Side-chain requirements of a minibinder against allophycocyanin subunit alpha-B

The target was allophycocyanin subunit alpha-B, a component of the light-harvesting antenna of cyanobacteria. Its binding site was formed by several helices, a connecting loop and the N-terminus, and the starting design was a minibinder of 63 residues. Nothing was measured experimentally; all structures and effects on binding were computed predictions.

Target sequence: MPLSERAQQLIPKARIISFANWPYQQAAIAVWQQADDQTRYLSDSDLDTIVNLEPDLLVSIQQARKLRHNANIIVDNARQALLSQFPTIFQPGGALHPPYRAEACWRDFWNFLRCITYGVAGQQIPYTSAEGLENMRLLYQELQVPLGAMISGLEALKQYSLDYFSDSEKTAIAPYFDHLITVMKKF

Starting binder sequence: MKKYYAYDSEDAYLNDPEGLYAPPMEFEVDDDDEDFDAELFLASMRFKYGFYVDEDGEYHKVR

Predicted starting complex, target first:
């Protein structure tokens, strides 16, 4: 399926991270901004730099590091859960066919988890831009992204991510996943 | 069938090929899929570096 001109115009605008009103030094924000500009998780060096500048974030940064460390396993588990729940979605005629559409879906899950790790590290909800989220909604509509499957995928990301944490930590971390789930249910 | 490989950047390809900080993408596209535009697809996914490998094992740059 070729990308329409409207999809091409929306893609650069569907950047959903926002650091607006984050109460941290500009040097720390710049570390997050560089990682987001490069579409990557915060590295160990990034996380160490942020903690050195903002020591009160030590615990939340260790939580973000644990999520990043396990991201491949978490996303793979979410993929398997989606296959079990929607067994024909990847076959000819399914919403995530041909196979490169499925691969784009897994990259979206990886990127949702990346965005969640930024919010967790910074103890900030929302960690997202309302304008960026609206552009992502319009892009998903244009690309005919299967919203039911994407919402199920976010629920699976939440479940498998929280399994790495104690019950008290789950309460603190769950809202970062719930933010995106709530937003996508309104798409 | 062409097999594509995509990375966030050439630096990621050379120095983080397993995707510790950002996952690479591998996928196949049927040669008779006339609507597929590889450069545009990689750009839409924000990959800055990518290629496919032909049946002779030769690399063909996409981005």

In the starting model, binder Phe27, Val29, Phe36 and Phe41 gathered around target Tyr100, while binder Asp8, Met25, Met45 and Phe47 engaged target Arg107. The binder's second helix lay against target Leu3, Gln8 and Ile11, and a binder loop paired with the backbone of target Tyr41. Each variant was made by mutating the incumbent, the best binder so far, and was compared with it.

1. Mutating Asp8 to Asn, Tyr21 to Leu, Phe27 to Tyr and Phe47 to Trp made predicted binding far weaker. Asp8 had formed a salt bridge with target Arg107, Tyr21 had lain against target Ser43 and Arg68, and the phenylalanines had met target Tyr100 and Arg107, respectively. The variant could not be placed reliably, so the cause remained unresolved.

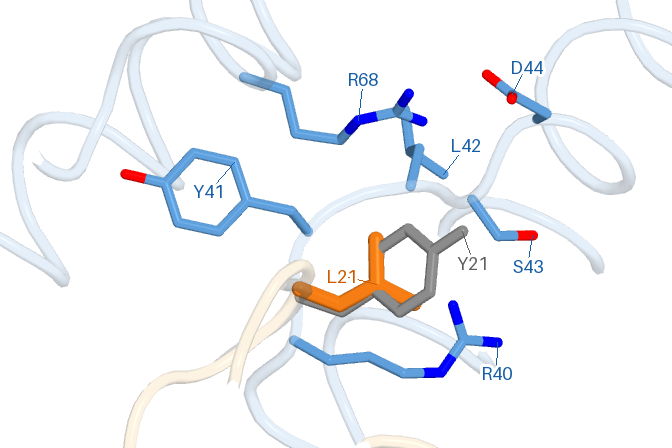
Tyr21 to Leu near target Tyr41, Ser43 and Arg68, with the old side chain gray, the new one orange and target residues blue. These views use one predicted model apiece and draw its polar contacts as dashes; the description keeps to bonds found in a majority of the models.

2. The variant combining Tyr13 to Phe, Met25 to Leu, Lys48 to Ser and Phe51 to Tyr was predicted to bind worse. On the binder's second strand, Leu25 still met target Glu103 but no longer reached Arg107. The other three positions had little or no target contact, so effects on the binder's own fold could not be excluded.

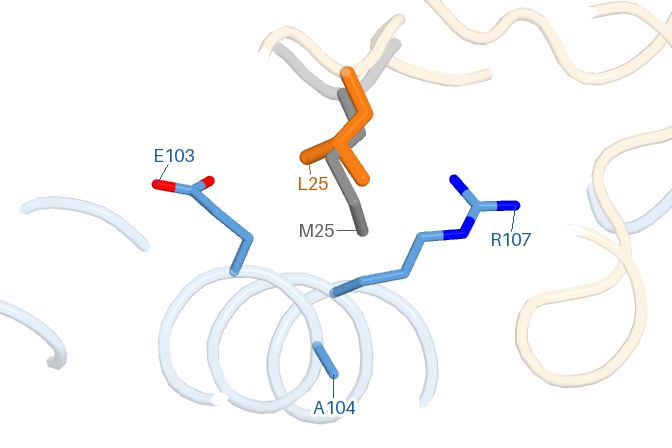
Met25 to Leu beside target Glu103, Ala104 and Arg107.

3. With Phe36 to Val and Phe41 to Arg, predicted affinity was far lower. Both rings, one in a loop and one in the second helix, had rested on target Tyr100, and no dependable complex emerged without them. Shrinking one and replacing the other with a charge probably disrupted this hydrophobic cluster.

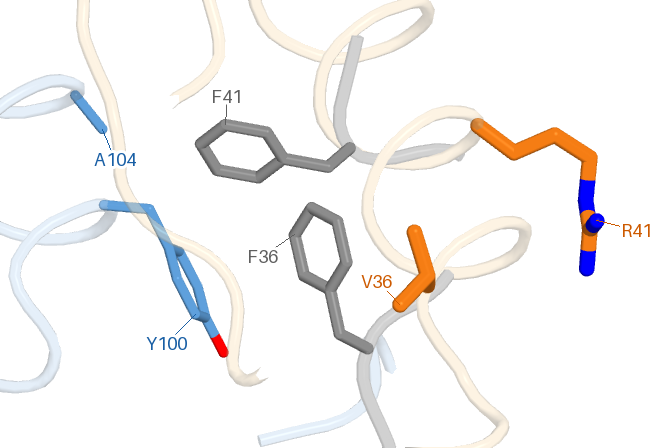
Phe41 to Arg and Phe36 to Val, overlaid on the earlier pose near target Tyr100 and Ala104.

4. Phe41 to Tyr alone left predicted binding essentially unchanged. The ring kept its contacts with target Tyr100 and Ala104, and the residue gained a hydrogen bond to the Tyr100 backbone. That bond may only have repaid the cost of withdrawing a hydroxyl from water. The starting design remained the incumbent.

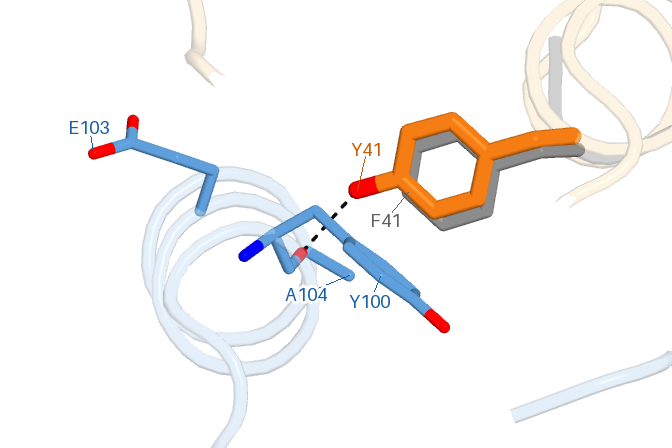
Phe41 to Tyr with target Tyr100, Glu103 and Ala104.

5. Leu40 to Val, Ala43 to Ile, Ser44 to Thr and Phe47 to Tyr together lowered predicted affinity. Val40 retained target Leu3 but lost Gln8, whereas the other mutated positions kept their partners. Three β-branched residues had entered the second helix, and their low helical propensity may have mattered more than the modest change in contacts.

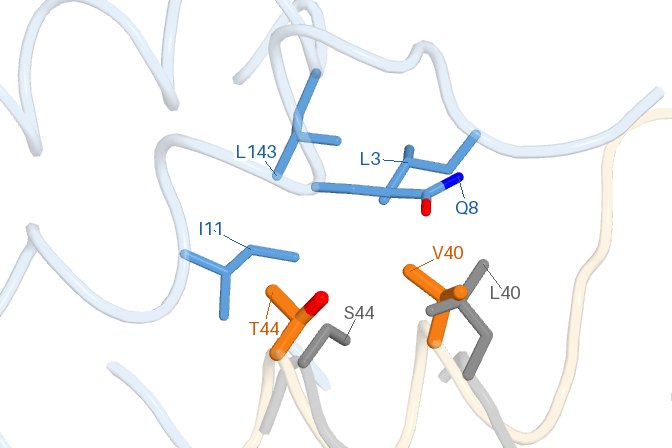
Leu40 to Val and Ser44 to Thr facing target Leu3, Gln8 and Ile11.

6. A variant bearing Asp8 to Glu, Ala22 to Glu, Phe27 to Leu and Leu40 to Val was predicted to bind worse. The salt bridge with target Arg107 passed from binder position 8 to Glu22, which also touched target Trp110. Meanwhile, binder Tyr21 lost its backbone pairing with target Tyr41 and its contacts with Ser43 and Arg68, suggesting that the new bridge came at a cost to the loop.

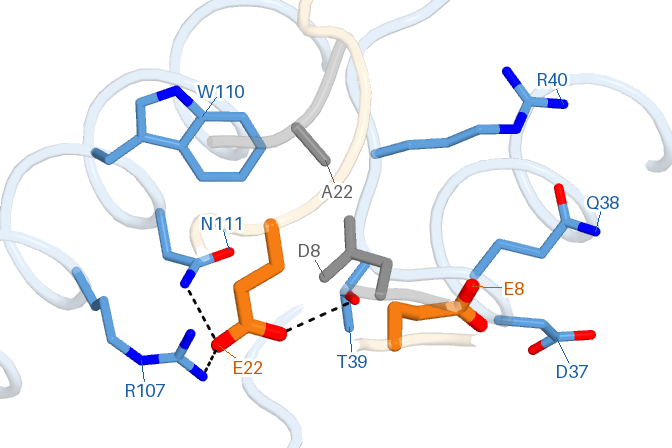
Ala22 to Glu and Asp8 to Glu among target Arg40, Arg107 and Trp110.

7. After Pro23 to Tyr, Asp33 to Ile, Leu40 to Asn and Phe41 to Leu, predicted binding was weaker. The large ring of Tyr23 reached from its loop to target Trp106, Arg107 and Trp110. In the second helix, however, polar Asn40 only grazed target Leu3 and Gln8, and Leu41 lost target Ala104. These losses may have outweighed the added aromatic contact.

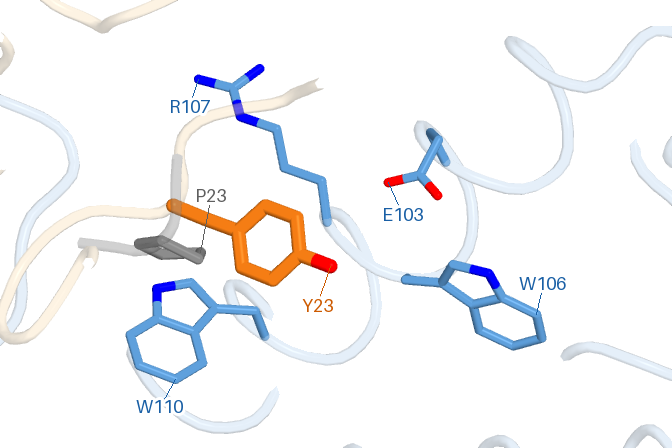
Pro23 to Tyr beside target Trp106, Arg107 and Trp110.

8. Pairing Phe41 to Leu with Ser44 to Trp gave far lower predicted affinity, and the binder's placement became uncertain. Ser44 had sat against target Ile11, where an indole was probably too bulky. The simultaneous removal of a ring from beside target Tyr100 and Ala104 could also have contributed.

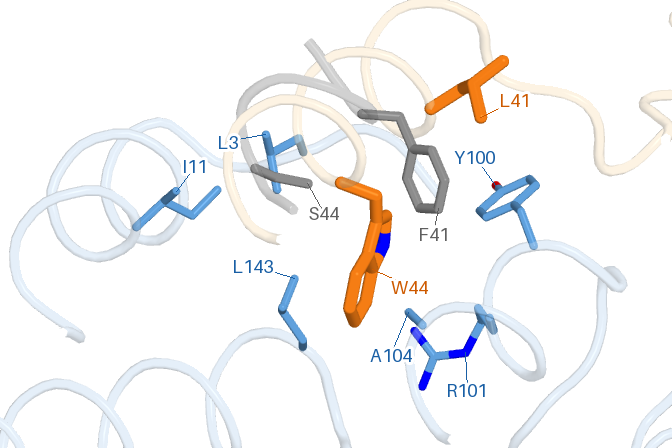
Ser44 to Trp and Phe41 to Leu near target Ile11, Tyr100 and Ala104.

9. Gly19 to Ser, Ala22 to Val, Met25 to Glu and Lys48 to Arg yielded a variant predicted to bind far worse. No reliable pose was found. Met25 had lain against target Glu103, so a glutamate there may have been repelled, while the mutations at 19 and 22 may have restricted the loop. Lys48 had only brushed target Asp37.

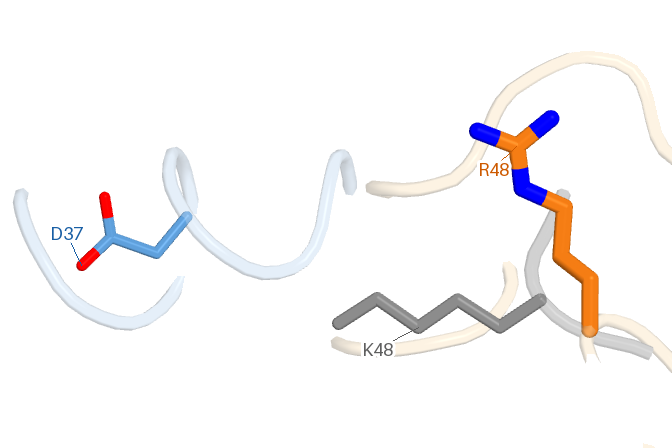
Lys48 to Arg near target Asp37, superimposed on the earlier pose.

10. With Tyr21 to Asn and Arg46 to Gly, predicted affinity was about the same, and the incumbent stood. Position 21 gave up target Tyr41, Ser43 and Arg68, and position 46 gave up target Ile11 and Arg15. The binder shifted, however, bringing its Glu18 against target Ser43 and into a hydrogen bond with the Asp44 backbone, which possibly compensated.

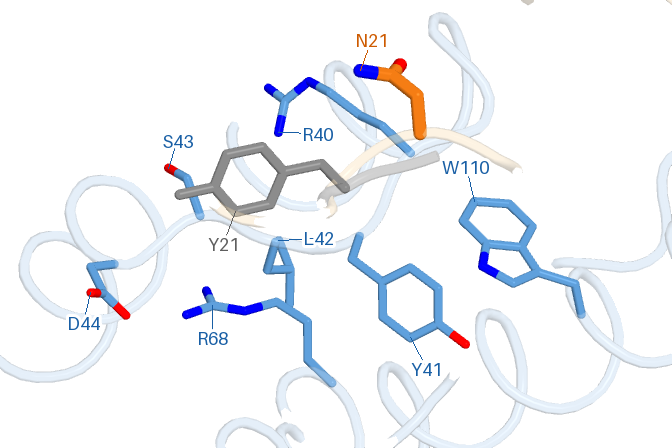
Tyr21 to Asn with target Arg40, Tyr41, Ser43 and Trp110.

11. The combination of Ala22 to Gly, Met25 to Leu, Phe41 to Tyr and Ser44 to Ala was predicted to bind better and became the incumbent. Binder Tyr41 hydrogen-bonded to the backbone of target Tyr100, and Ala44 offered target Ile11 a small, nonpolar, helix-favoring side chain. The loop containing Gly22 rearranged its contacts: binder Tyr21 released target Tyr41, while binder Glu18 engaged target Ser43 and Asp44. No single mutation could be credited, particularly as Phe41 to Tyr had been neutral alone and Met25 to Leu had appeared in a poorer variant.

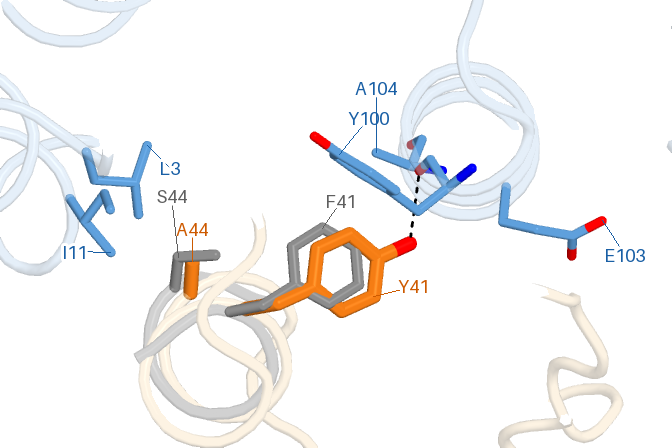
Phe41 to Tyr and Ser44 to Ala facing target Ile11, Tyr100 and Ala104.

12. Introducing Tyr21 to Asp, Gly22 to Tyr, Asp33 to Lys and Phe47 to Leu made predicted binding far weaker and left the complex poorly defined. In the incumbent, Tyr21 had rested on target Arg40 and Phe47 on target Arg107. Aromatic rings pack well against arginine, so losing both was a plausible cause, though inseparable from the other loop mutations.

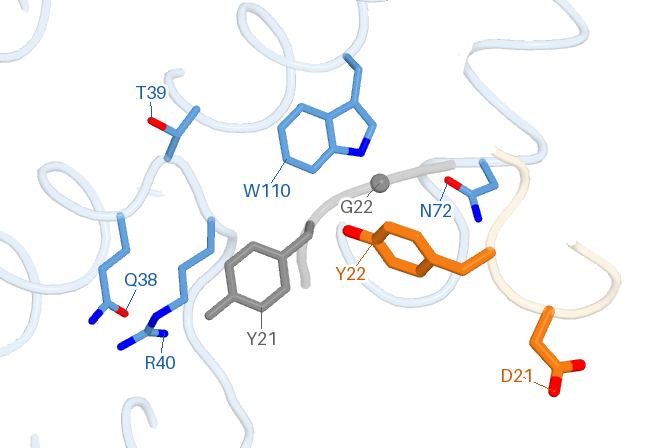
Tyr21 to Asp and Gly22 to Tyr, laid onto the earlier pose near target Arg40 and Trp110.

13. For Glu18 to Leu, Glu26 to His, Tyr41 to His and Ala44 to Met, predicted affinity was far lower. The model offered no trustworthy arrangement. Leucine could not preserve the salt bridge from Glu18 to target Arg68, His41 offered target Tyr100 a smaller, more polar ring, and Met44 may have crowded target Ile11. Glu26 had been peripheral.

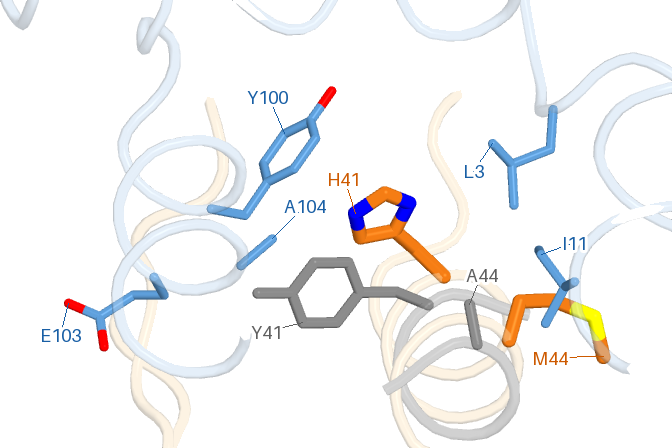
Tyr41 to His and Ala44 to Met, overlaid on the earlier pose beside target Ile11 and Tyr100.

14. Asp8 to Asn with Leu40 to Glu strengthened predicted binding, and both mutations were carried forward. Asp8 by then made only marginal contact with target Arg107, so its charge was probably dispensable, and Asn8 hydrogen-bonded to the backbone of target Thr39. Position 40 exchanged target Gln8 for Met1, while binder Asp35 paired with the Met1 backbone and binder Phe36 and Tyr41 reached target Pro2. Either the new bond at position 8 or the closer hold on the target's N-terminus could have explained the gain.

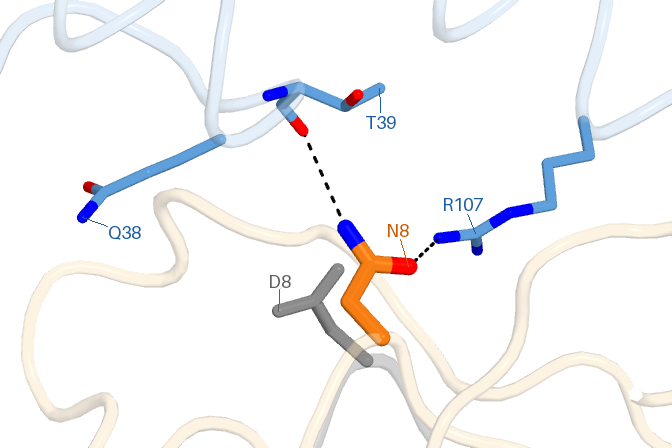
Asp8 to Asn near target Gln38, Thr39 and Arg107.

15. The variant with Gly22 to Tyr, Tyr41 to Leu, Ala44 to Ser and Phe51 to Tyr was predicted to bind far worse. Tyr22 spread over target Trp106, Arg107 and Trp110, and position 44 moved from target Gln8 to Ile11. Leu41 kept target Tyr100 but lost Pro2 and Leu3, and binder Asn8 lost its bond to target Thr39. As in variant 7, an added ring near target Trp110 did not rescue a design carrying Leu41.

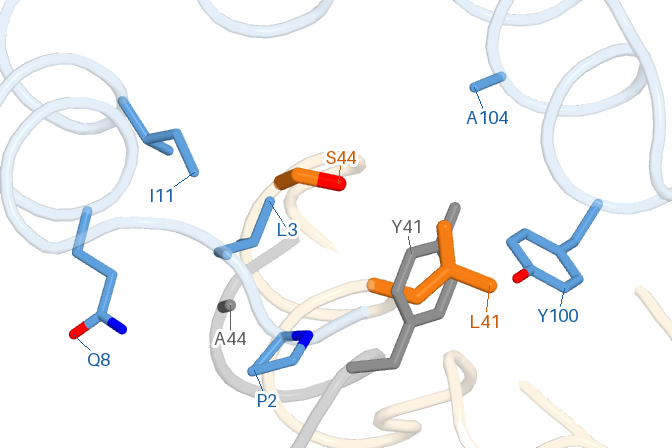
Tyr41 to Leu and Ala44 to Ser among target Pro2, Leu3, Ile11 and Tyr100.

16. Phe27 to Gly and Tyr41 to Leu sharply lowered predicted affinity. Gly27 no longer reached target Tyr100, Leu41 again lost target Pro2 and Leu3, and the binder shifted, breaking its backbone pairing with target Met1. The two rings probably helped seat the binder, although glycine may also have destabilized the second strand.

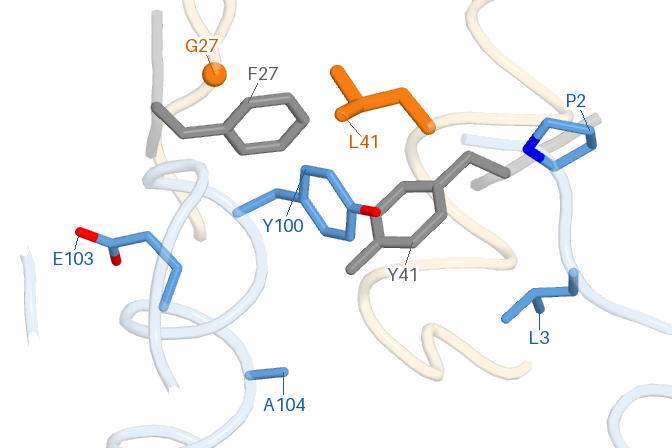
Tyr41 to Leu and Phe27 to Gly with target Pro2, Leu3 and Tyr100.

17. With Ala6 to Leu alone, predicted affinity was higher, and this variant became the incumbent. Neither residue, on the first strand, made a persistent target contact, so the effect appeared indirect, perhaps through better packing within the binder. Elsewhere, binder Asn8 switched its hydrogen bond to the backbone of target Gln38, the backbone of binder Tyr21 bonded to target Arg107, and binder Phe27 gained target Pro99.

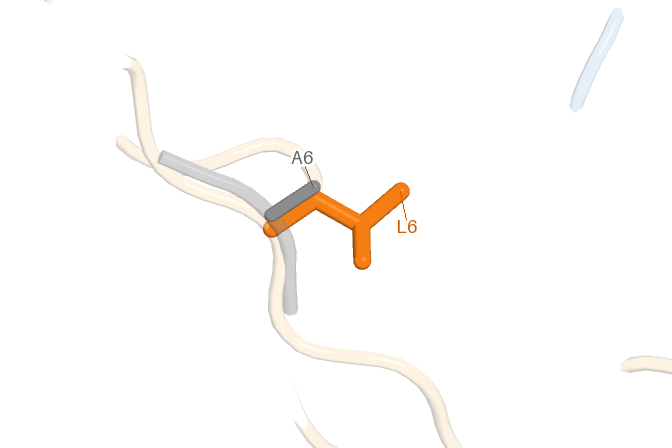
Ala6 to Leu, with no target residue near enough to be drawn.

18. Leu20 to Val, Gly22 to Phe, Phe27 to Thr and Arg46 to Glu resulted in far weaker predicted binding, with no credible pose. Leu20 had lain along target Arg40, Tyr41 and Ser43, and Phe27 had covered target Pro99, Tyr100 and Glu103. Glu46 might have complemented target Arg15, but any such benefit was presumably outweighed by lost packing or reduced loop flexibility.

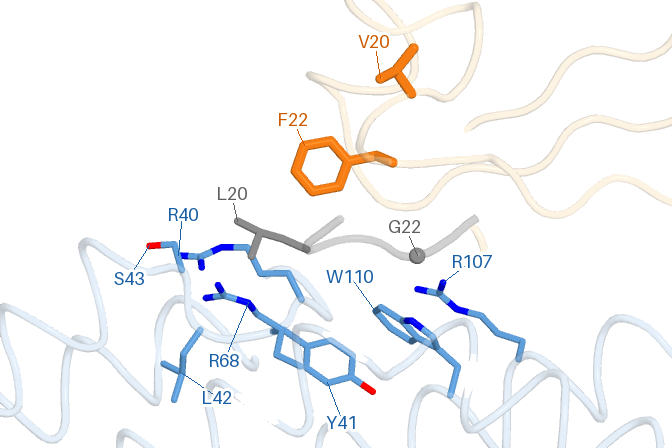
Leu20 to Val and Gly22 to Phe, superimposed on the earlier pose near target Arg40, Tyr41 and Trp110.

The best design overall was variant 17, which was predicted to bind far better than the starting design. It carried Ala6 to Leu, Asp8 to Asn, Ala22 to Gly, Met25 to Leu, Leu40 to Glu, Phe41 to Tyr and Ser44 to Ala, and its interface was modelled with confidence.

Final binder sequence: MKKYYLYNSEDAYLNDPEGLYGPPLEFEVDDDDEDFDAEEYLAAMRFKYGFYVDEDGEYHKVR

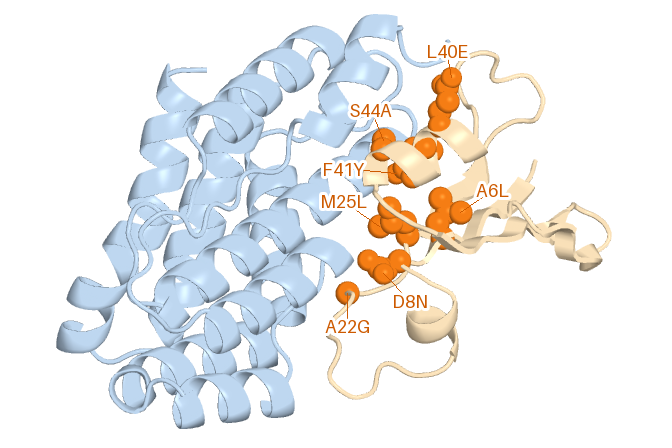
The final complex, with the target pale blue, the binder pale orange and side chains that differ from the start as orange spheres.

Taken together, the predictions favored an aromatic cluster around target Tyr100, supplied by binder Phe27, Phe36 and Tyr or Phe at 41, with binder Met45 and Phe47 providing nonpolar surface against target Arg107. Hydrogen bonds to the target backbone surrounded this center: binder Asn8 bonded to target Gln38, Glu18 to Asp44, Leu20 to Tyr41, Glu34 and Asp35 to Met1, Glu40 to Leu3, and Arg46 to Ile11. Binder Glu18 also formed a salt bridge with target Arg68. The favored binder had a small residue at 44, glycine at 22 and, away from the interface, leucine at 6, the only mutation to improve predicted binding in isolation.

The predictions disfavored variants with Leu, His or Arg at binder position 41, nonaromatic residues at 27 or 36, or bulky residues at 44. Adding rings at 22 or 23 never accompanied a gain, even when they visibly reached target Trp110. Because all of these mutations came in combination, they marked choices to avoid provisionally rather than individually established penalties.